# Learning from a minibinder against a bacterial short-chain dehydrogenase

The target is a bacterial short-chain dehydrogenase: MLTLEIKDKVVLVTGSNRGIGKSFVEKALELGAAKVYATARSTDSLADLAAANPERVVLLNLDICNQEQVDAVAAAAQDVDVLINNAGAGGGGAIVAANNEAPKRMEMDINYFGTMKMAVAFAPIVKAKGGGAIVNILSISGLCSFAFAPGYSASKAAGHSLTQALRAELAKQNTLVIGVYPGPIDTDMAKHLPFDKASPDSVATHVFDALATGEEDVFPDPFSVEFVKQLRIDAKAVEKANGASA

The starting minibinder is: MTLADKMRIFRRVLKRFFDVFGEYKKSLKAGDKAKSRVNFVKIVALLMKLEFMKILFFGDDYDDDDDYDDYFYFYDDDDGDFFFFYRRRRRR

Modelled complex:
């Protein structure tokens, strides 16, 4: 079983400027990472992260859909042990009624093809270091389509399939490949409800714990844990309920 | 879309969430596992929808620095309308 402790490792996080991505940067530093490459399409959005830890945070400009930028980041970040593919996009819109392909293509380009470009670029980098980890931030919507966001769901399902393929291919190079499937995280509505809730910090904690234990499918919040349990009991019933909730 | 319009739509989805949450609690007390499963899944979907709406409607007010230009599209199931947004950078 492959495991990875973050202490003294080099971590690259895509989509670092807010939310779960920012929490990954902060948690990696807390756990003793030697260096964190924080990336976003504009490094201006990352200034606070760099200011908070200028000795260990390196900012990189990166649009994961741009092959030239992916190649440039890979050339600059040859010391990476752990790639966290967090950058993503989402939206709603019915398939038939909205009849708008362009945003659905954008979701696929970012969430699937962008994740693939990064994995292809960094797999040889972590191999050269004797192995490492690739972490793909997906969604429970990749395991069962959410009717309010069918294009997003499709892109995360494609990402789920990609993660399984990468895991099989990279096992022989000692590279741990983790899929992370969050449900709703840190919603204002959860504050006033009798459900346990997660924060971006607690999601990052669960993911880094999973790296340390070699857990390959991570359900980092109470909603995702219970959702997957229900999916395993009766997948068709969950599918119908997801569709009916739109 | 005005702030008032955004809040009206958000409250409508929130009301639906509370209605389903009430049904979920009833199904738990009744010991109806199949109905509890359905209601829980609906709760999760509505929370995800509310999260997307919060980012879409109010993300620019709190943190609109670009983490990829997130694009958010809504389907409003009450009348079949959808809402098309994408997240924009506040600054460069």
């Amino acid at each position: 079983m492959l495991t990875l402790e973050i202490k003294d490792k080099v971590v690259l996080v895509t989509g670092s400027n807010r939310g779960i991505g920012k929490s990954f940067v902060e948690k990696a530093l807390e756990l003793g990472a030697a260096k964190v490459y924080a990336t976003a399409r504009s490094t201006d959005s990352l200034a606070d992260l760099a200011a908070a830890n200028p000795e260990r945070v390196v900012l990189l400009n990166l649009d994961i859909c741009n092959q030239e930028q992916v190649d440039a980041v890979a050339a600059a970040a040859q010391d990476v042990d752990v790639l966290i593919n967090n950058a993503g996009a989402g939206g709603g819109g019915a398939i038939v009624a909205a009849n708008n392909e362009a945003p659905k293509r954008m979701e696929m380009d970012i969430n699937y093809f962008g994740t693939m470009k990064m994995a292809v670029a960094f797999a040889p980098i972590v191999k050269a270091k004797g192995g490492g980890a690739i972490v793909n931030i997906l969604s429970i919507s990749g395991l069962c389509s959410f009717a309010f966001a069918p294009g997003y769901s499709a892109s995360k399902a494609a990402g789920h399939s990609l993660t399984q393929a990468l895991r099989a291919e990279l096992a022989k190079q000692n590279t741990l490949v983790i899929g992370v499937y969050p449900g709703p995280i840190d919603t204002d509505m959860a504050k006033h409800l009798p459900f346990d809730k997660a924060s971006p910090d607690s999601v990052a904690t669960h993911v880094f714990d999973a790296l340390a234990t070699g857990e390959e499918d991570v359900f980092p919040d109470p909603f995702s844990v219970e959702f997957v349990k229900q999916l395993r009991i009766d997948a068709k019933a969950v599918e119908k309920a997801n569709g009916a909730s739109a | 879309m005005t702030l008032a319009d955004k809040m009206r739509i958000f409250r409508r989805v929130l009301k639906r969430f509370f209605d389903v949450f009430g049904e979920y609690k009833k199904s738990l007390k009744a010991g109806d596992k199949a109905k509890s499963r359905v209601n829980f899944v609906k709760i999760v979907a509505l929370l995800m929808k509310l999260e997307f709406m919060k980012i879409l409607f109010f993300g620019d007010d709190y943190d609109d620095d670009d983490d990829y230009d997130d694009y958010f599209y809504f389907y409003d199931d009450d009348d079949g309308d959808f809402f098309f947004f994408y997240r924009r950078r506040r600054r460069r």

Every structure and every verdict on binding here comes from prediction, not measurement.

## 1. V41F

Binder V41, on helix 2, sits against target V238, A241 and N242. What happens if it becomes phenylalanine?

The mutant ranks worse than the start. The ring reaches target F227 and Q230, but the binder shifts and its R37, K42 and E51 each lose a contact. The site probably lacks room for so large a side chain.

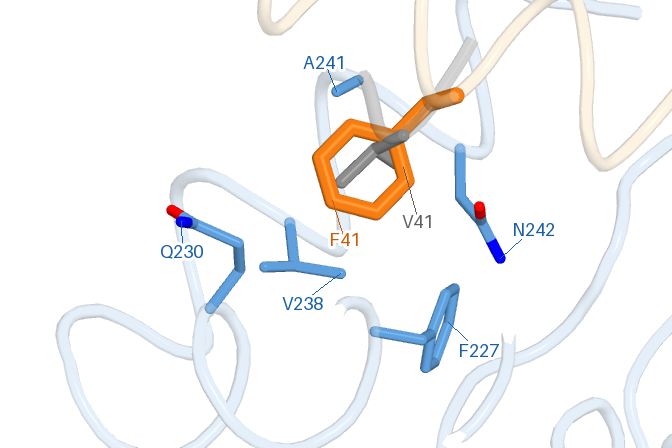
V41F with target F227, Q230, V238, A241 and N242, showing the old side chain in gray, the new in orange and target residues in blue. The close-ups each come from a single predicted structure, whose polar contacts are dashed; a bond that most other predictions lack is treated as absent in the text.

## 2. L14R/D63T/F74Y

Binder L14 touches target M189, D63 meets target R18, and F74 grazes target G92 and G93. How does L14R/D63T/F74Y fare?

It ranks about the same. In a shifted pose, R14 still touches target M189, while T63 and Y74 have no lasting partner. The original contacts at 63 and 74 seem dispensable.

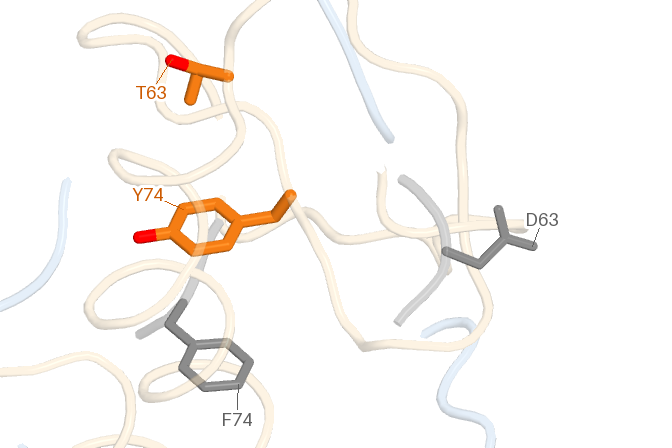
F74Y and D63T, with the old binder laid onto the new pose and no target residue near enough to draw.

## 3. Y24I/F40Y/K42E

Binder Y24 rests on target F195, F40 on target F223 and E226, and K42 on target A241 and S245. What does Y24I/F40Y/K42E do?

This mutant ranks far worse, and no reliable placement on the target emerges. Losing a ring, adding a hydroxyl or reversing a charge could each contribute, but their effects cannot be separated.

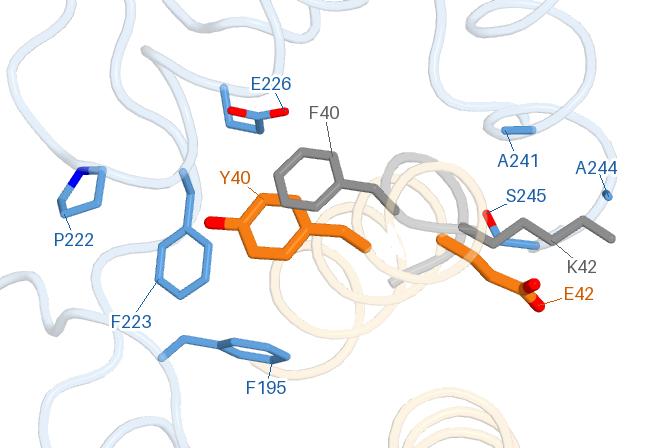
F40Y and K42E with target residues including F223, E226, A241 and S245.

## 4. K42F

Suppose binder K42, beside target A241 and S245, alone becomes phenylalanine. Does the ranking move?

It hardly moves. F42 keeps both neighbors and adds target A244. The positive charge appears unnecessary, perhaps because a ring can replace the packing of lysine's carbon chain.

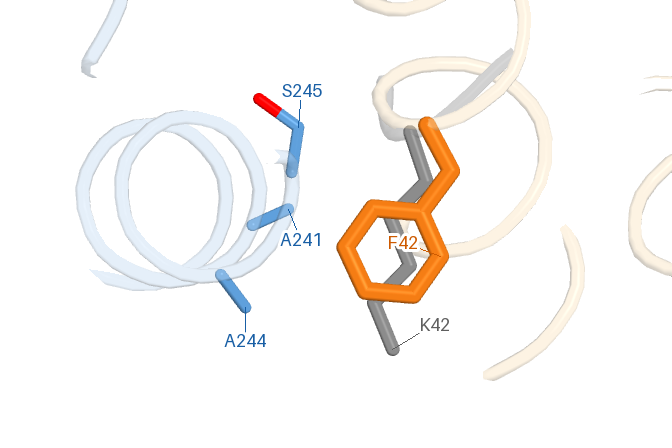
K42F beside target A241, A244 and S245.

## 5. K49M

Binder K49 lies against target F148. How does methionine, similarly long but uncharged, compare?

Predicted affinity is about unchanged. M49 keeps target F148 and adds A246, while the pose shifts and binder K42 leaves target A241. A long side chain may be enough here, with or without charge.

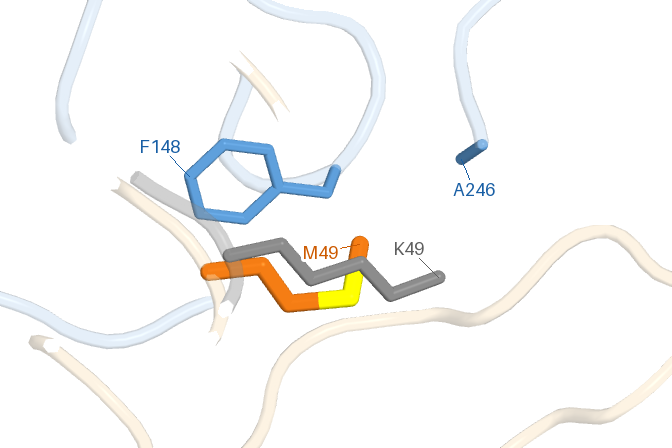
K49M with target F148 and A246.

## 6. L14F/K54E/F82Y

Binder L14 contacts target M189, K54 brushes target D188, and F82 meets target A98. Where does L14F/K54E/F82Y land?

It lands roughly level with the start. F14 makes only light contact, and Y82 keeps target A98. E54 hydrogen-bonds to target T187 and the backbone of D188 and M189, but repulsion from the acidic D188 may offset those gains.

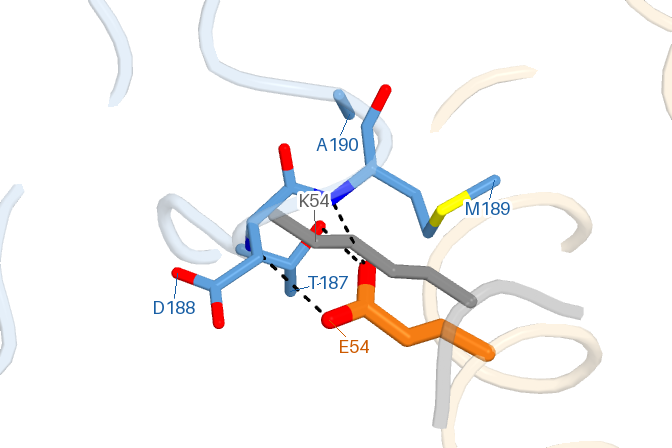
K54E with target T187, D188, M189 and A190.

## 7. F72L

Binder F72, on strand 1, covers target G90 and G91. What follows if it shrinks to leucine?

The ranking stays about the same. L72 has no consistent contact with the target, suggesting that the ring contributes little at this glycine-rich loop.

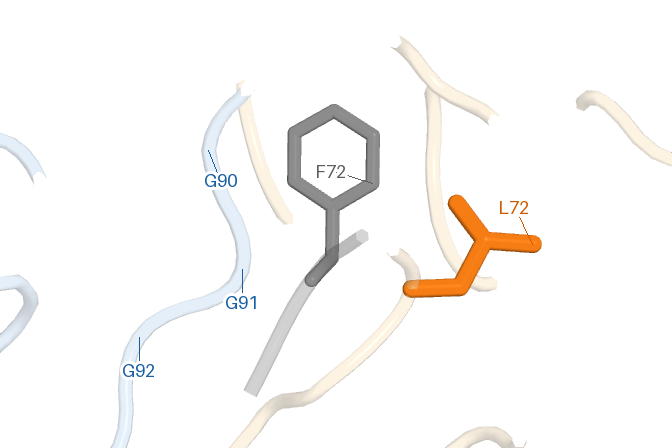
F72L with target G90, G91 and G92.

## 8. K42D

Binder K42 leans on target A241 and S245. What about aspartate here?

The change is expected to reduce affinity. D42 only skims target A241, the pose shifts, and binder F52 loses target G91. Since phenylalanine is tolerated, aspartate is probably too short or too polar, or its negative charge is unwelcome.

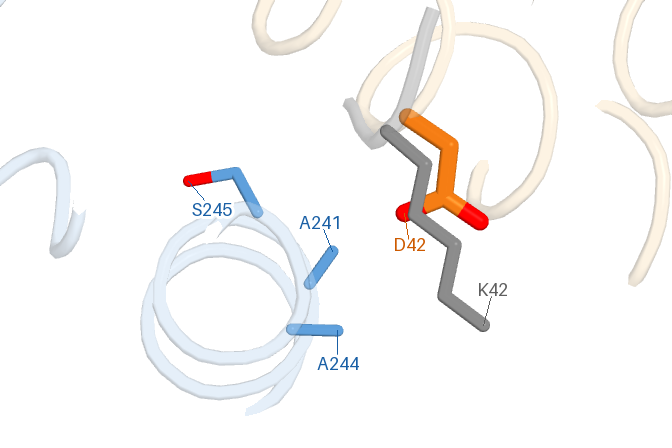
K42D with target A241, A244 and S245.

## 9. M48N

Binder M48 nestles among target F146, F148, G183 and P184. How does asparagine do in its place?

M48N is expected to be a weaker binder. N48 still reaches target F146, F148 and P184, but the pose shifts and binder V44 and A45 lose target F146. A short, polar amide likely suits this hydrophobic patch poorly.

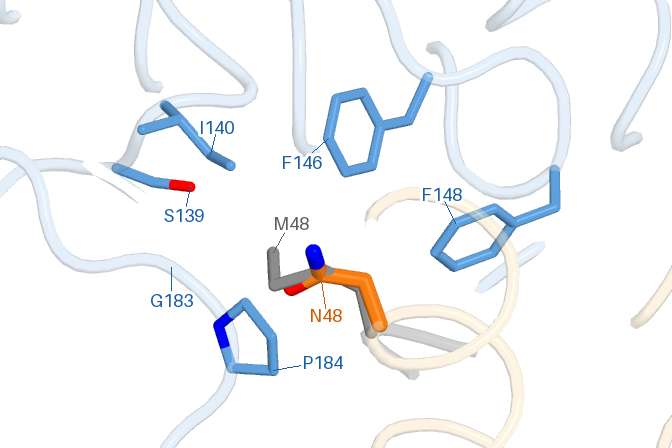
M48N among target residues including F146, F148, G183 and P184.

## 10. E51Y/Y73Q/F82Y

Binder E51 touches target T187, and F82 touches target A98. Binder Y73 meets target P103 and forms backbone hydrogen bonds with target G92 and G93. What comes of E51Y/Y73Q/F82Y?

The mutant ranks much like the start. Y51 makes only glancing contact, and Q73 loses the backbone bonds while touching target G93 and N100. Y82 gains a hydrogen bond to the backbone of target A97, so gains and losses may cancel.

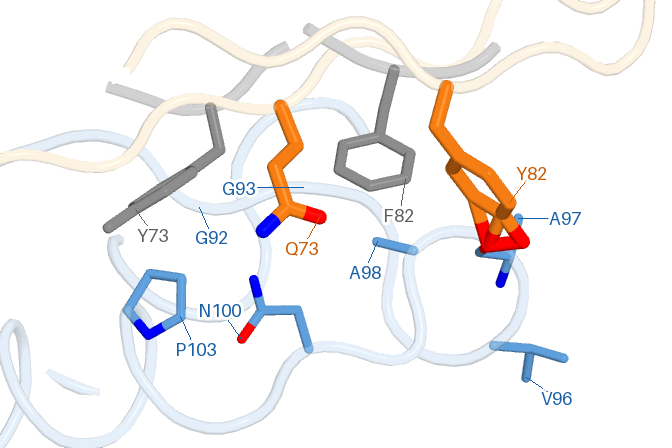
Y73Q and F82Y with target residues including G92, G93, A97, A98 and N100.

## 11. E51K

Binder E51 sits against target T187. What if lysine reverses its charge?

Little change in affinity is predicted, and the start remains the best design so far. K51 merely brushes target I185, while binder K49 gains a hydrogen bond to the backbone of target A246. Position 51 apparently does not need an acid.

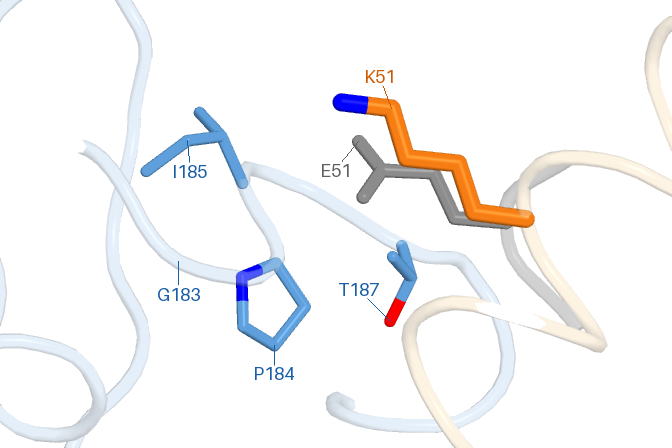
E51K with target G183, P184, I185 and T187.

## 12. F17M/F21V/L56E

On helix 1, binder F17 meets target L193 and F21 meets target P194, while binder L56, on helix 2, has no stable partner. How does F17M/F21V/L56E compare?

It ranks better and becomes the best design so far. M17 and V21 keep those partners, and E56 remains unengaged. As the pose shifts, binder F18 reaches target H192, L47 reaches target L193, and K49 hydrogen-bonds to the backbone of target S245, though some contacts elsewhere disappear. Smaller side chains may let helix 1 settle better, but no single change can be credited.

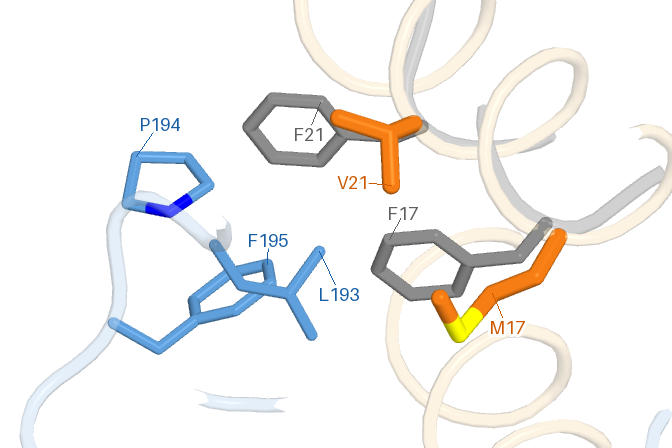
F21V and F17M with target L193, P194 and F195.

## 13. K49Q

In this new background, binder K49 touches target F148 and bonds to the backbone of target S245. What does glutamine do?

The mutant ranks about level and is not kept. Q49 retains target F148 but loses the hydrogen bond. As with methionine, packing seems to be enough.

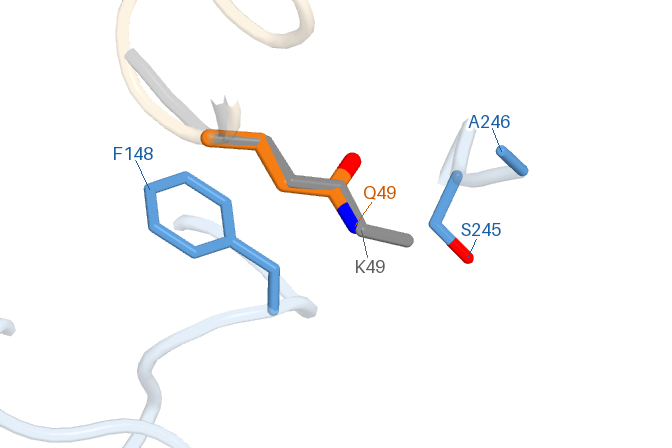
K49Q with target F148, S245 and A246.

## 14. V38I/F52L/K54R

Binder F52 contacts target G90, F148, A149 and Y152. Binder V38 lightly touches target A237 and A241, as K54 does target D188 and M189. How does V38I/F52L/K54R fare?

Together, the changes are expected to hurt. I38 settles against target A237, but L52 keeps only target F148, and R54 has no regular contact. Losing the broad aromatic ring is a plausible cause, although this mutant does not isolate it.

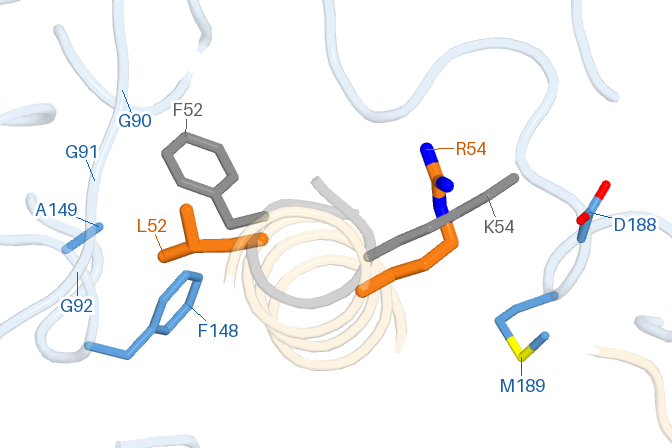
F52L and K54R with target residues including G90, F148, A149, D188 and M189.

## 15. R37G

Binder R37, on helix 2, lies against target Q230. What happens when glycine removes its side chain?

R37G ranks higher and is carried forward as the best design so far. G37 scarcely reaches target Q230, and binder M48 and E51 lose contacts too. The contacts do not explain the improvement.

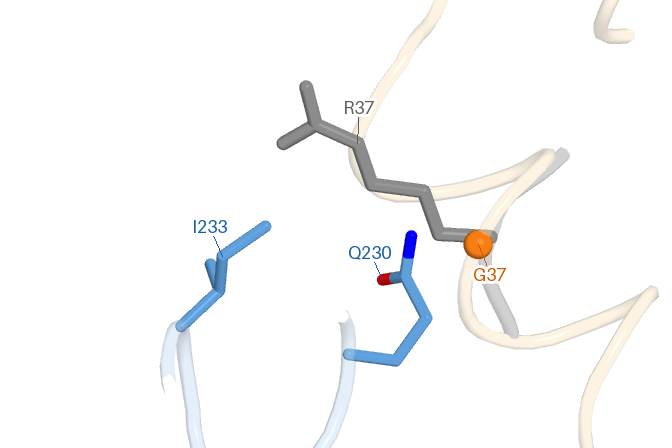
R37G with target Q230 and I233.

## 16. L50K

Binder L50 rests on target M189. What does lysine bring to this position?

The mutant ranks lower and is dropped. K50 forms a salt bridge with target D186, but binder F18, V21 and Y24 lose target L193, P194 and F195, respectively. The charge pair and some new packing elsewhere apparently cannot repay the lost hydrophobic contacts.

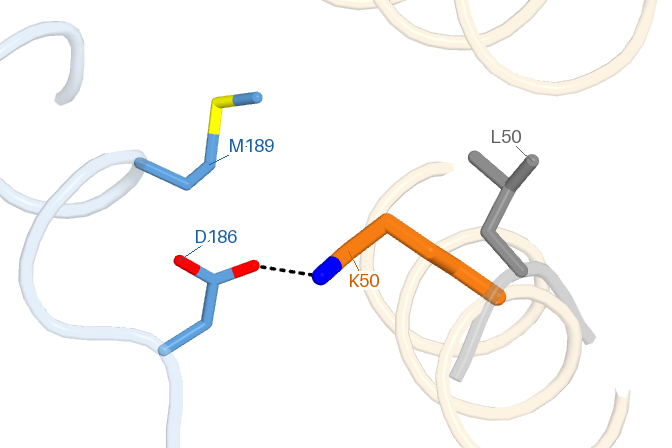
L50K with target D186 and M189.

## What the predictions favor

The best design overall carries F17M/F21V/R37G/L56E, ranks far better than the start and has a confidently predicted interface: MTLADKMRIFRRVLKRMFDVVGEYKKSLKAGDKAKSGVNFVKIVALLMKLEFMKIEFFGDDYDDDDDYDDYFYFYDDDDGDFFFFYRRRRRR

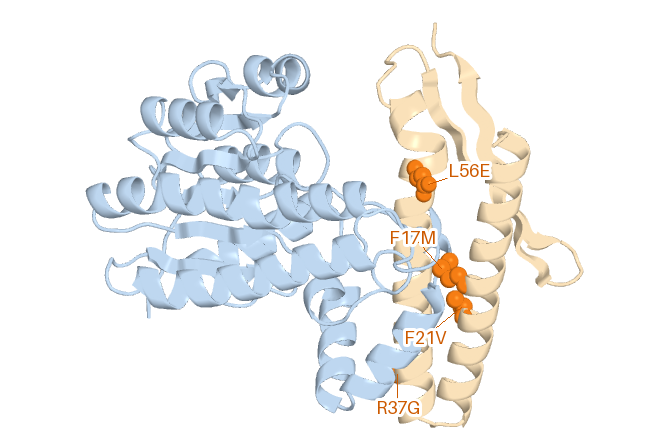
The final complex, with the target in pale blue, the binder in pale orange and side chains that differ from the start as orange spheres.

The predictions favor a largely hydrophobic face on binder helix 2. Binder F40, V44, L47, M48 and F52 cover a surface that includes target F146, F148, P184 and F223. Position 41 suits a compact side chain, 48 and 50 suit nonpolar ones, and 52 probably wants a ring.

Binder helix 1 covers target H192 to F195 through M17, F18, V21 and Y24. Smaller residues at 17 and 21 are favored as tested, together with E56. Glycine is preferred to arginine at 37, for unclear reasons. Binder positions 49, 51 and 72 tolerate the replacements tried, and 42 accepts lysine or phenylalanine.

The changes to avoid are a bulky ring at 41, aspartate at 42, a short polar group at 48, lysine at 50 and the combination Y24I/F40Y/K42E. Preserving the hydrophobic fit appears to matter more to predicted affinity than adding a hydrogen bond or salt bridge.